# Tuning a nanobody against ApaG

Our target is the bacterial protein ApaG: MAQPRFDCSVRVQYLEDRSEPPDGPYAFSYTVTVRNTGDIAAQLVARHWIVTDAQGQVEEVRGLAVVGHQPLLAPGESFEYTSWTMIATPFGRMRGTFFCMTEDAHAFEAPVPEFALVSPGQLH

Our starting nanobody is: QLQLVESGGGLVQAGGSLRLSCTASGSTTIMGWFRQGPGKEREFVAVIVVADGGTYYVDSVKGRFTISRDNAKNTLYLQMNSLKSEDTAVYYCAALSKRSAHAIYWGKGTRVTVSS

A model of the two together, with the target as the first chain:
């Protein structure tokens, strides 16, 4: 019995040269690694991001593909991409969901656990 | 003007523990700790979201440091366990004001020295 599963991890970098403290914006890159830890090949089809700033303002981003790709990942394969976001405050948090399809057309979701967007707060 | 006052720094042997405190003079939406080691840039350590208690840590302190807050005292804590020499730094309390979450307010810092 096939068990589809993607595991996701993220690393974040503050983009000082794209940011304008203290009034904003605060820009961050995020690098997502998606690994097929299941036993069936599956395609990463679409994404949904929820970005929340320190004032509670929420932005949702939905789209097909990631950076122009809908990768098909065999068991044990990984795909990595970098994208960016900006928020109005020096702290925010981001979470998401990837929408995926197995090679035999079974849909599933891969959650991205919430992670922080934190400005380092240097250089006044 | 939001005021932040840290305390609890000191000299401690590797493997030891310290608890830092920071009292805020007004309402905050985010509170956290940053640190600056010798010859290094200031780096994020931990933050807590006041409204829901969510916590976030830099990877190097996960499992060793715990951020918490006492709402009644408007006081932020950092419990630091299993201290290592690389934890040596000036630790700064930081906060975002509830009135405006654009400006980071900083404490004056409290020094932590971890000896081997």
């Amino acid at each position: 019995m096939a068990q589809p599963r993607f595991d996701c991890s993220v690393r974040v970098q503050y983009l000082e040269d794209r940011s304008e403290p203290p009034d904003g914006p605060y820009a961050f890159s995020y690098t997502v690694t998606v690994r097929n830890t299941g036993d069936i090949a599956a395609q990463l089809v679409a994404r949904h991001w929820i970005v929340t700033d320190a004032q509670g303002q929420v932005e949702e981003v939905r789209g097909l593909a990631v950076v122009g790709h809908q990768p098909l990942l065999a068991p044990g394969e990984s795909f990595e991409y970098t994208s960016w976001t900006m928020i109005a405050t020096p702290f925010g948090r981001m979470r998401g969901t990837f929408f995926c399809m197995t090679e035999d057309a079974h849909a599933f979701e891969a959650p991205v656990p919430e992670f922080a967007l934190v400005s380092p707060g240097q250089l006044h | 003007q939001l005021q932040l006052v840290e305390s609890g720094g000191g000299l401690v042997q590797a493997g030891g523990s310290l608890r830092l405190s920071c009292t805020a003079s007004g309402s905050t939406t985010i509170m956290g700790w940053f640190r600056q080691g010798p010859g290094k840039e200031r780096e994020f350590v931990a933050v807590i979201v006041v409204a829901d208690g969510g916590t976030y840590y830099v990877d190097s302190v996960k499992g060793r440091f715990t951020i918490s807050r006492d709402n009644a005292k408007n006081t932020l804590y950092l419990q630091m366990n299993s201290l290592k020499s690389e934890d040596t730094a000036v630790y700064y309390c930081a906060a975002l004001s509830k009135r405006s979450a654009h400006a980071i307010y900083w404490g004056k810092g409290t020094r932590v020295t971890v000896s081997s």

Let's look at the site. ApaG presents strands bearing Phe91, Arg93, Phe115 and Val118, bordered by loops around Pro22, Ala54, Pro90 and Pro120. Numbering is sequential along each chain, with no antibody scheme. Every structure and outcome here is computed rather than measured. We compare each design with the best so far, called the parent. Edited residues are always the nanobody's, and the partners they touch are ApaG's.

## Val49Phe/Ala103Arg

Val49 rests on ApaG's Phe91 and Arg93, while Ala103 has no steady partner. The predicted effect on binding is strongly favorable, and this becomes the parent. Phe49 lies against Gly92 and Arg93, Arg103 finds no lasting contact, and nanobody Arg42 gains hydrogen bonds to the target's Pro120 and Gly121 backbone. A ring may suit the flat surface at glycine, though neither edit is isolated.

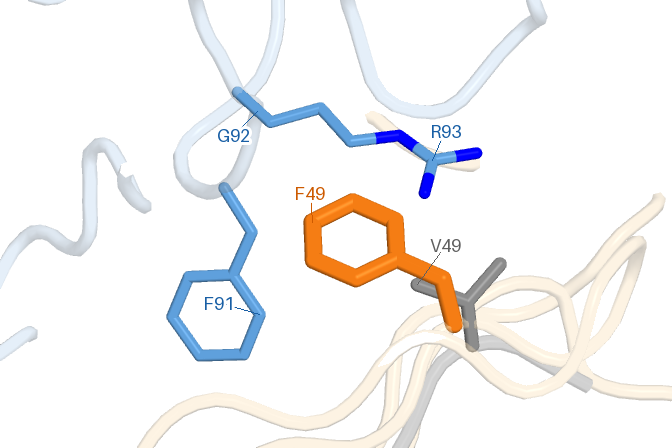
Val49Phe, with the old side chain gray, the new one orange, and ApaG's Phe91, Gly92 and Arg93 blue. In every panel, a dashed line is a polar contact in that particular model; a bond that most other predictions lack is treated as absent in the text.

## Ile30Tyr/Ala101Trp

Ile30 touches ApaG's Ala54 and Phe91, and Ala101 touches Ala54 and Gln55. With both enlarged, the nanobody ends up binding far worse in the prediction. No reliable pose emerges, perhaps because one or both rings lack room.

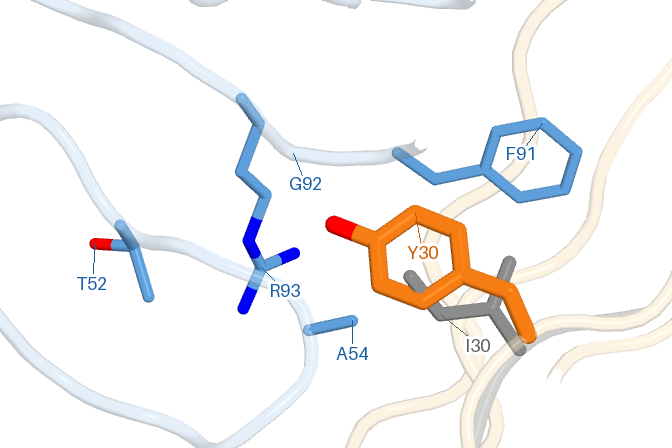
Ile30Tyr beside ApaG's Ala54 and Phe91.

## Leu96Val/Ala101Pro

Leu96 sits on ApaG's Pro90 and Phe91, and Ala101 on Ala54 and Gln55. These edits are predicted to weaken binding greatly. Val96 keeps both partners, while Pro101 keeps only Gln55. Valine's shorter reach or proline's rigid backbone could be responsible.

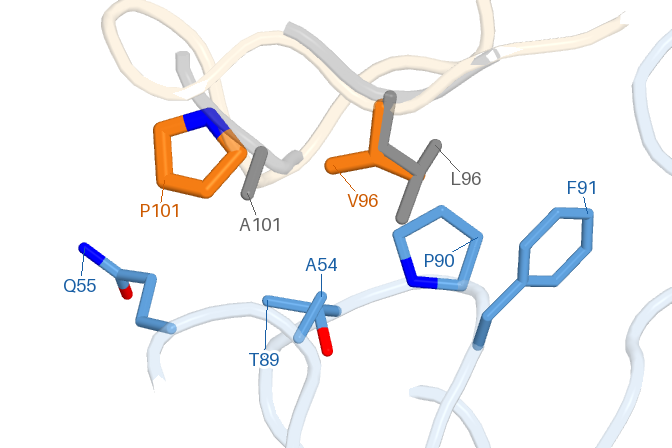
Leu96Val/Ala101Pro near ApaG's Gln55, Pro90 and Phe91.

## Phe49Trp

Phe49 covers ApaG's Gly92 and Arg93. With tryptophan there, predicted affinity rises, and we carry the edit forward. The partners stay the same, although nanobody Ala101 loses the target's Gln55. The broader ring probably covers this stretch of strand more fully.

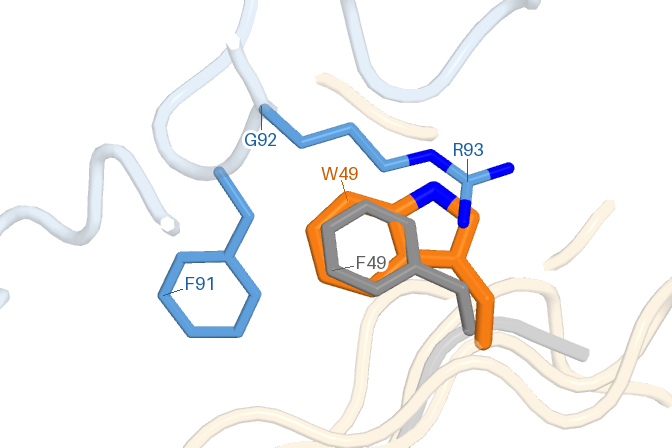
Phe49Trp against ApaG's Phe91, Gly92 and Arg93.

## Trp49Gln/Ile104Tyr

Trp49 lies on ApaG's Gly92 and Arg93, and Ile104 on Pro90 and Phe91. This design loses predicted affinity. Tyr104 hydrogen-bonds to the backbone of Pro90 and Ser119, but Gln49 touches only Phe91. The new bonds may not repay the lost aromatic cover.

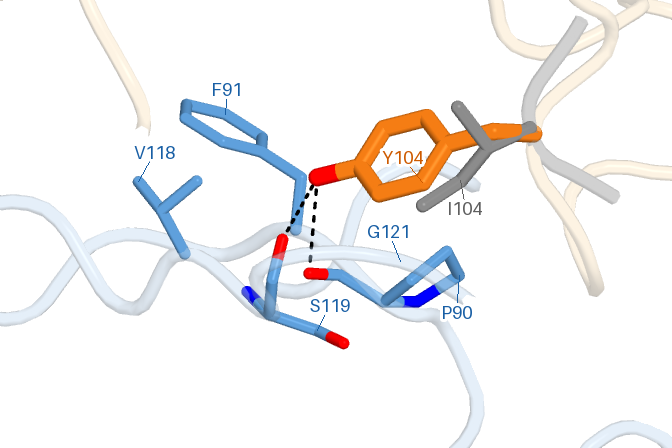
Ile104Tyr among ApaG's Pro90, Ser119 and Gly121.

## Thr29Ala/Trp49Leu

Thr29 hydrogen-bonds to ApaG's Ala54 backbone, and Trp49 covers Gly92 and Arg93. In the model, this design behaves as a badly compromised binder, with no dependable placement. Losing the hydroxyl, the ring or both could explain it.

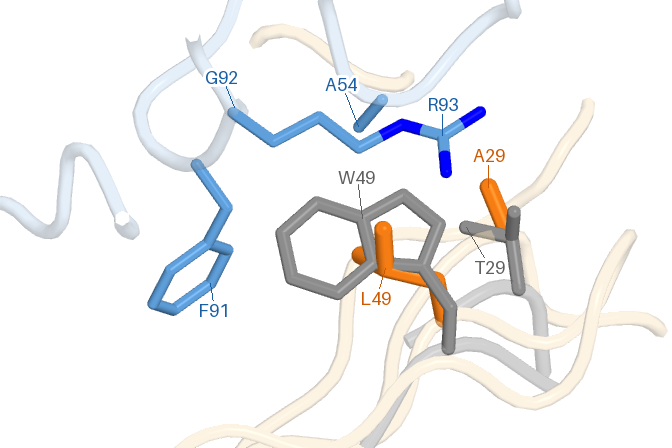
Thr29Ala/Trp49Leu near ApaG's Ala54, Gly92 and Arg93.

## Tyr56Gly/Leu96His

Tyr56 hydrogen-bonds to ApaG's Arg93 and Glu114 and leans on Phe115 and Ala116, while Leu96 meets Pro90 and Phe91. The computed call is strongly unfavorable, and the pose is uncertain. Glycine removes a whole side chain and histidine brings polarity to a nonpolar patch, so either could hurt.

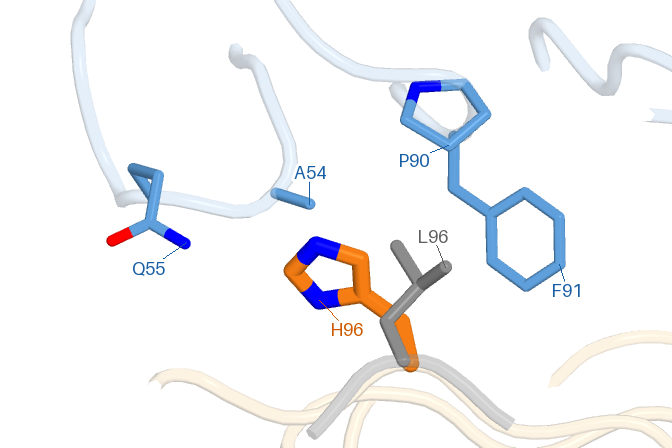
Leu96His beside ApaG's Pro90 and Phe91.

## Ile30Ala/Tyr56Leu

Ile30 contacts ApaG's Ala54 and Phe91, and Tyr56 spans Arg93 and Glu114 through Ala116. Here the modelled nanobody ends up binding better, giving us a new parent. Ala30 only grazes Phe91, Leu56 covers Glu114 through Ala116 without hydrogen bonds, and nanobody Phe34, Phe44 and Trp49 gain contacts. Smaller side chains may let the whole face settle closer.

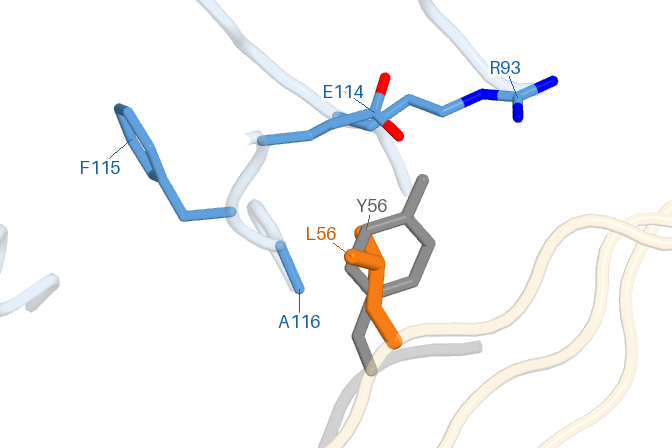
Tyr56Leu beside ApaG's Arg93, Glu114, Phe115 and Ala116.

## Val47Thr/Ile104Asp

Val47 brushes ApaG's Phe91, and Ile104 touches Pro90, Phe91 and Ser119. The pair is predicted to weaken binding sharply, leaving no trustworthy pose. Burying aspartate's charge against nonpolar rings is probably costly, though threonine may contribute.

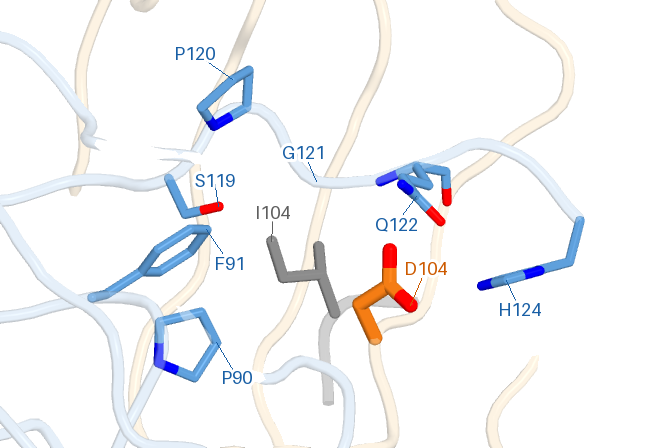
Ile104Asp, laid onto the parent's pose, near ApaG's Pro90, Phe91 and Ser119.

## Thr29Ile/Ile104Val

Thr29 bonds to ApaG's Ala54 backbone, and Ile104 reaches Pro90, Phe91 and Ser119. Predicted affinity stays about level, so we keep the parent. Ile29 trades the hydrogen bond for packing on Ala54, and Val104 retains Pro90 and Phe91. That bond appears replaceable.

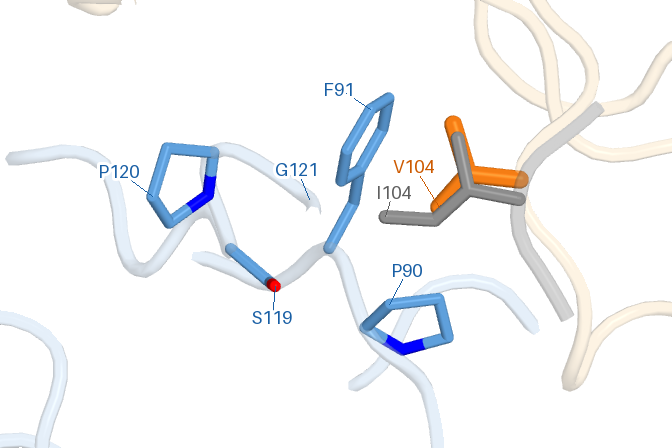
Ile104Val beside ApaG's Pro90, Phe91 and Ser119.

## Arg103Glu

Arg103 only skims ApaG's Pro22 and Pro90. With the charge reversed, the design roughly keeps its predicted affinity, and the parent stands. Glu103 makes faint contact with Pro90 and His124, suggesting a position too peripheral for charge to matter much.

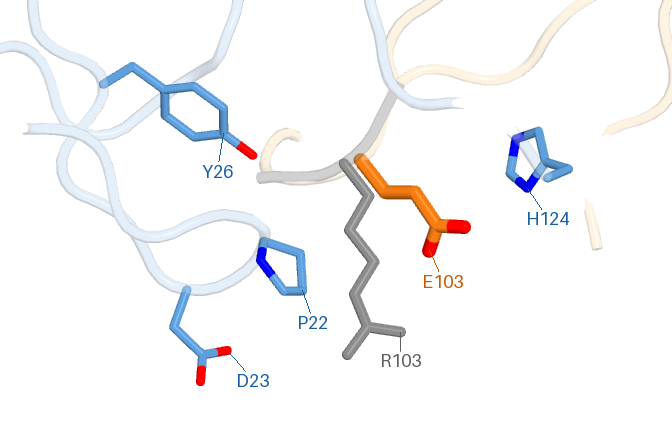
Arg103Glu near ApaG's Pro22, Asp23 and His124.

## Leu96Ser

Leu96 presses against ApaG's Pro90 and Phe91. The serine design behaves as a much poorer binder in the model. Ser96 hardly reaches either residue, and nanobody Trp49 loses the target's Ala54 and Phe91. This single edit suggests that leucine's nonpolar bulk supports the surrounding interface.

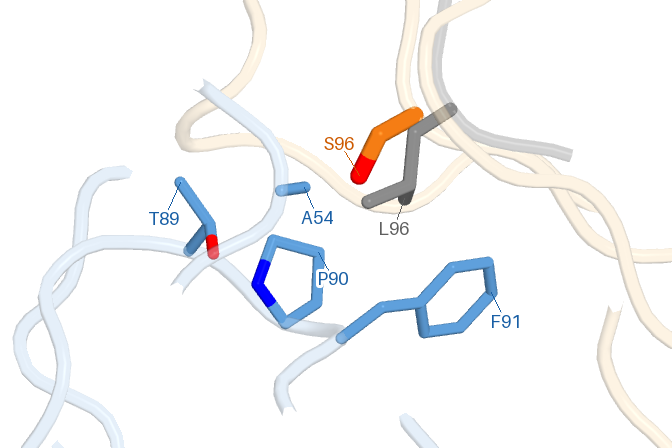
Leu96Ser beside ApaG's Ala54, Pro90 and Phe91.

## Ala101Gly

Ala101 rests against ApaG's Gln55. We remove its methyl group, and the predicted effect is unfavorable. Gly101 scarcely meets the target, and nanobody Thr29 loses its hydrogen bond. Lost packing or a floppier loop could be the cause.

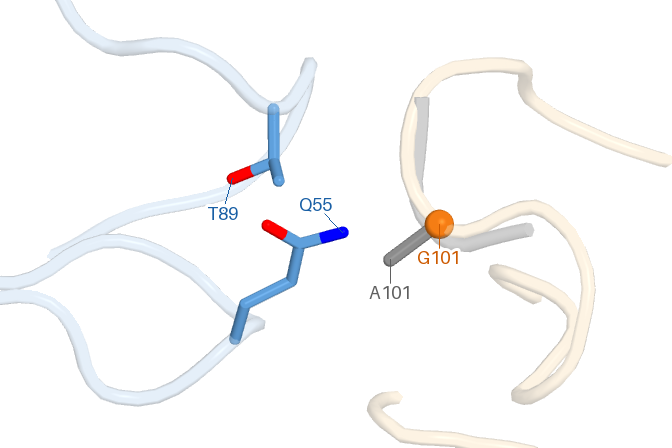
Ala101Gly near ApaG's Gln55 and Thr89.

## Val47Thr/Asp52Tyr

Val47 lightly touches ApaG's Phe91, and Asp52 forms a salt bridge with Arg93. The nanobody ends up with far worse predicted binding and no convincing pose. Losing the charge pair is a plausible cause, but Val47Thr has now appeared in two poor designs, so we cannot clear it.

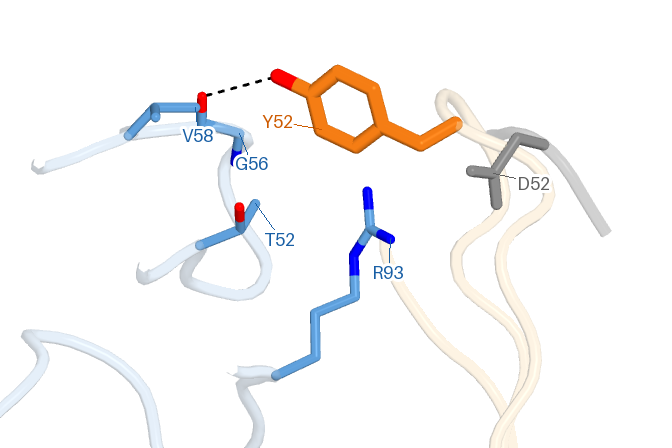
Asp52Tyr near ApaG's Val58 and Arg93.

## Ala101Tyr/His102Val

Ala101 touches ApaG's Gln55. His102 contacts Asp23, hydrogen-bonds to the Ala88 backbone, and bonds through its own backbone to Tyr26. These edits are predicted to weaken binding. Tyr101 keeps Gln55, while Val102 keeps Tyr26, shifts to Pro22 and loses Ala88. Bulk at 101 or lost polarity at 102 may be the cost.

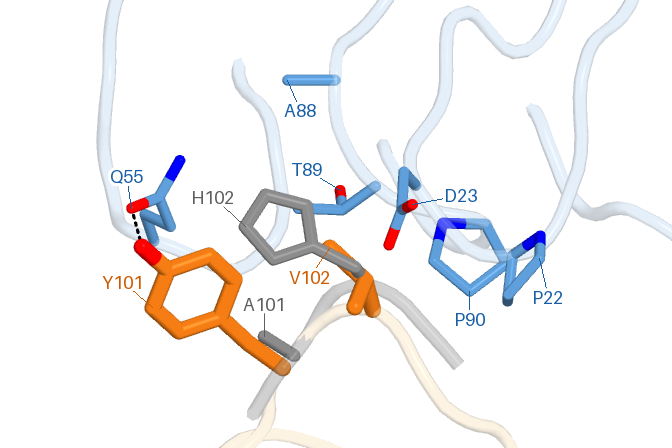
Ala101Tyr/His102Val among ApaG's Pro22, Asp23, Gln55 and Ala88.

## Ala101Gln/Arg103Ile

Ala101 sits against ApaG's Gln55, and Arg103 grazes Pro22 and Pro90. Computed affinity falls. Gln101 still meets Gln55, and Ile103 stays peripheral. Nanobody Thr29 loses its hydrogen bond, but that seemed replaceable earlier, so the contacts don't clearly explain this result.

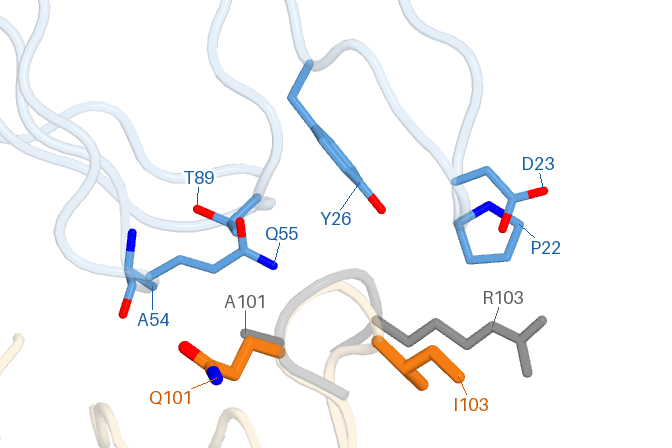
Ala101Gln/Arg103Ile near ApaG's Pro22, Ala54 and Gln55.

## His102Asn

His102 engages ApaG's Asp23, Tyr26 and Ala88. The asparagine design keeps about the same predicted affinity, and the parent stays. Asn102 preserves the backbone bond to Tyr26 and bonds to the backbone of Pro22 instead of Ala88. One polar contact apparently substitutes for another.

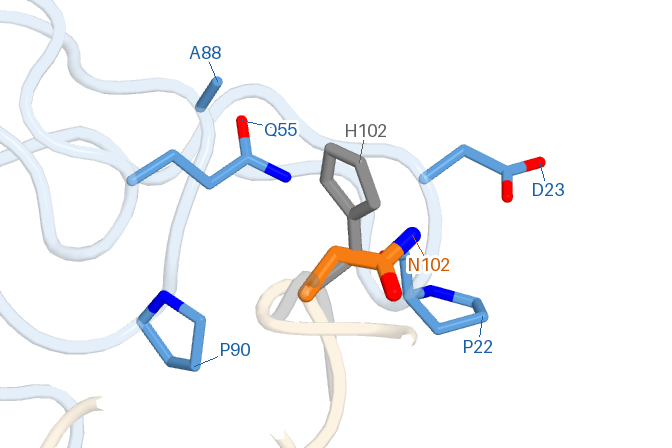
His102Asn beside ApaG's Pro22, Asp23 and Ala88.

## Asp52Lys/Ile104Met

Asp52 pairs with ApaG's Arg93, and Ile104 lies against Pro90, Phe91 and Ser119. This design is modelled as a severely compromised binder that cannot be placed reliably. Lysine probably repels Arg93, although we cannot separate methionine's share.

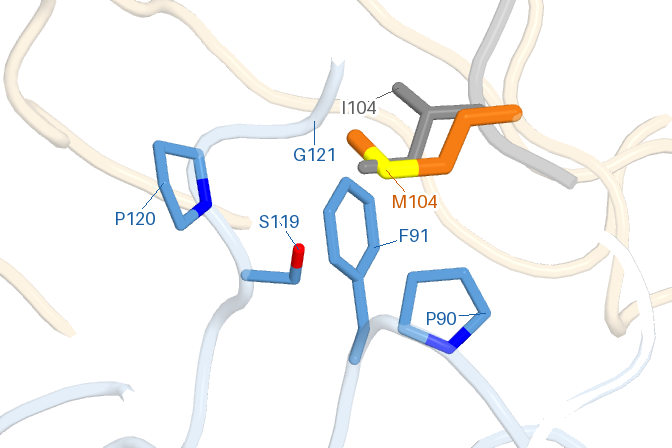
Ile104Met near ApaG's Pro90, Phe91 and Ser119.

## Leu96Tyr/Ile104Thr

Leu96 and Ile104 share ApaG's Pro90 and Phe91, with Ile104 also reaching Ser119. The predicted effect is strongly unfavorable, with no settled pose. Tyrosine may crowd this patch, while threonine offers it less nonpolar surface.

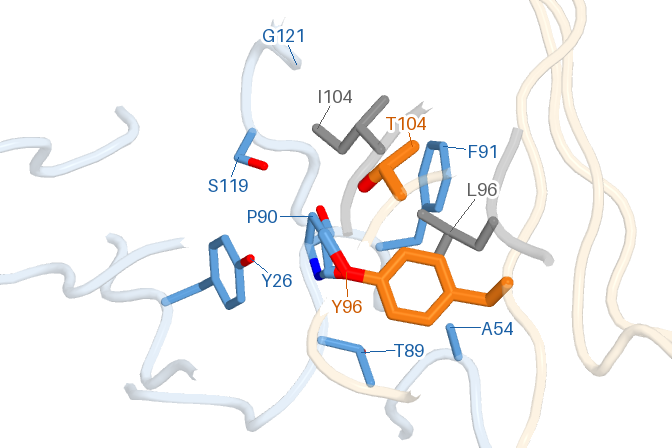
Leu96Tyr/Ile104Thr around ApaG's Pro90, Phe91 and Ser119.

## Ile30Ala/Val49Trp/Tyr56Leu/Ala103Arg

The best design carries these four edits and is predicted to bind far better than the start, with a confidently modelled interface.

Its sequence is: QLQLVESGGGLVQAGGSLRLSCTASGSTTAMGWFRQGPGKEREFVAVIWVADGGTLYVDSVKGRFTISRDNAKNTLYLQMNSLKSEDTAVYYCAALSKRSAHRIYWGKGTRVTVSS

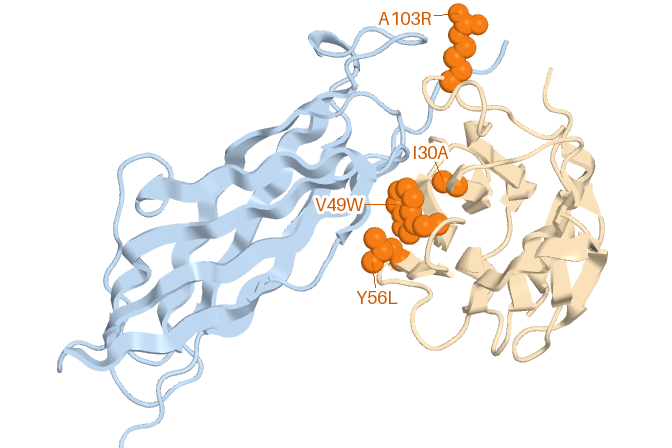
The final complex, with ApaG pale blue, the nanobody pale orange, and side chains that differ from the start as orange spheres.

So what does ApaG want from a binder? The predictions favor fitted nonpolar side chains over its Pro90 and Phe91: leucine at nanobody position 96, and isoleucine or perhaps valine at 104. They favor a broad aromatic ring at 49, ideally tryptophan, across the target's Gly92 and Arg93. Nanobody Asp52 seems worth keeping opposite that arginine, though it is never edited alone.

Around this core, the predictions favor alanine at nanobody position 30 together with leucine at 56, alanine at 101, and a hydrogen-bonding histidine or asparagine at 102. Position 103 accepts either charge. They argue against serine at 96 and glycine at 101 and, less certainly because the evidence comes from paired edits, against rings at 30, 96 or 101, polarity at 47, and charge at 104.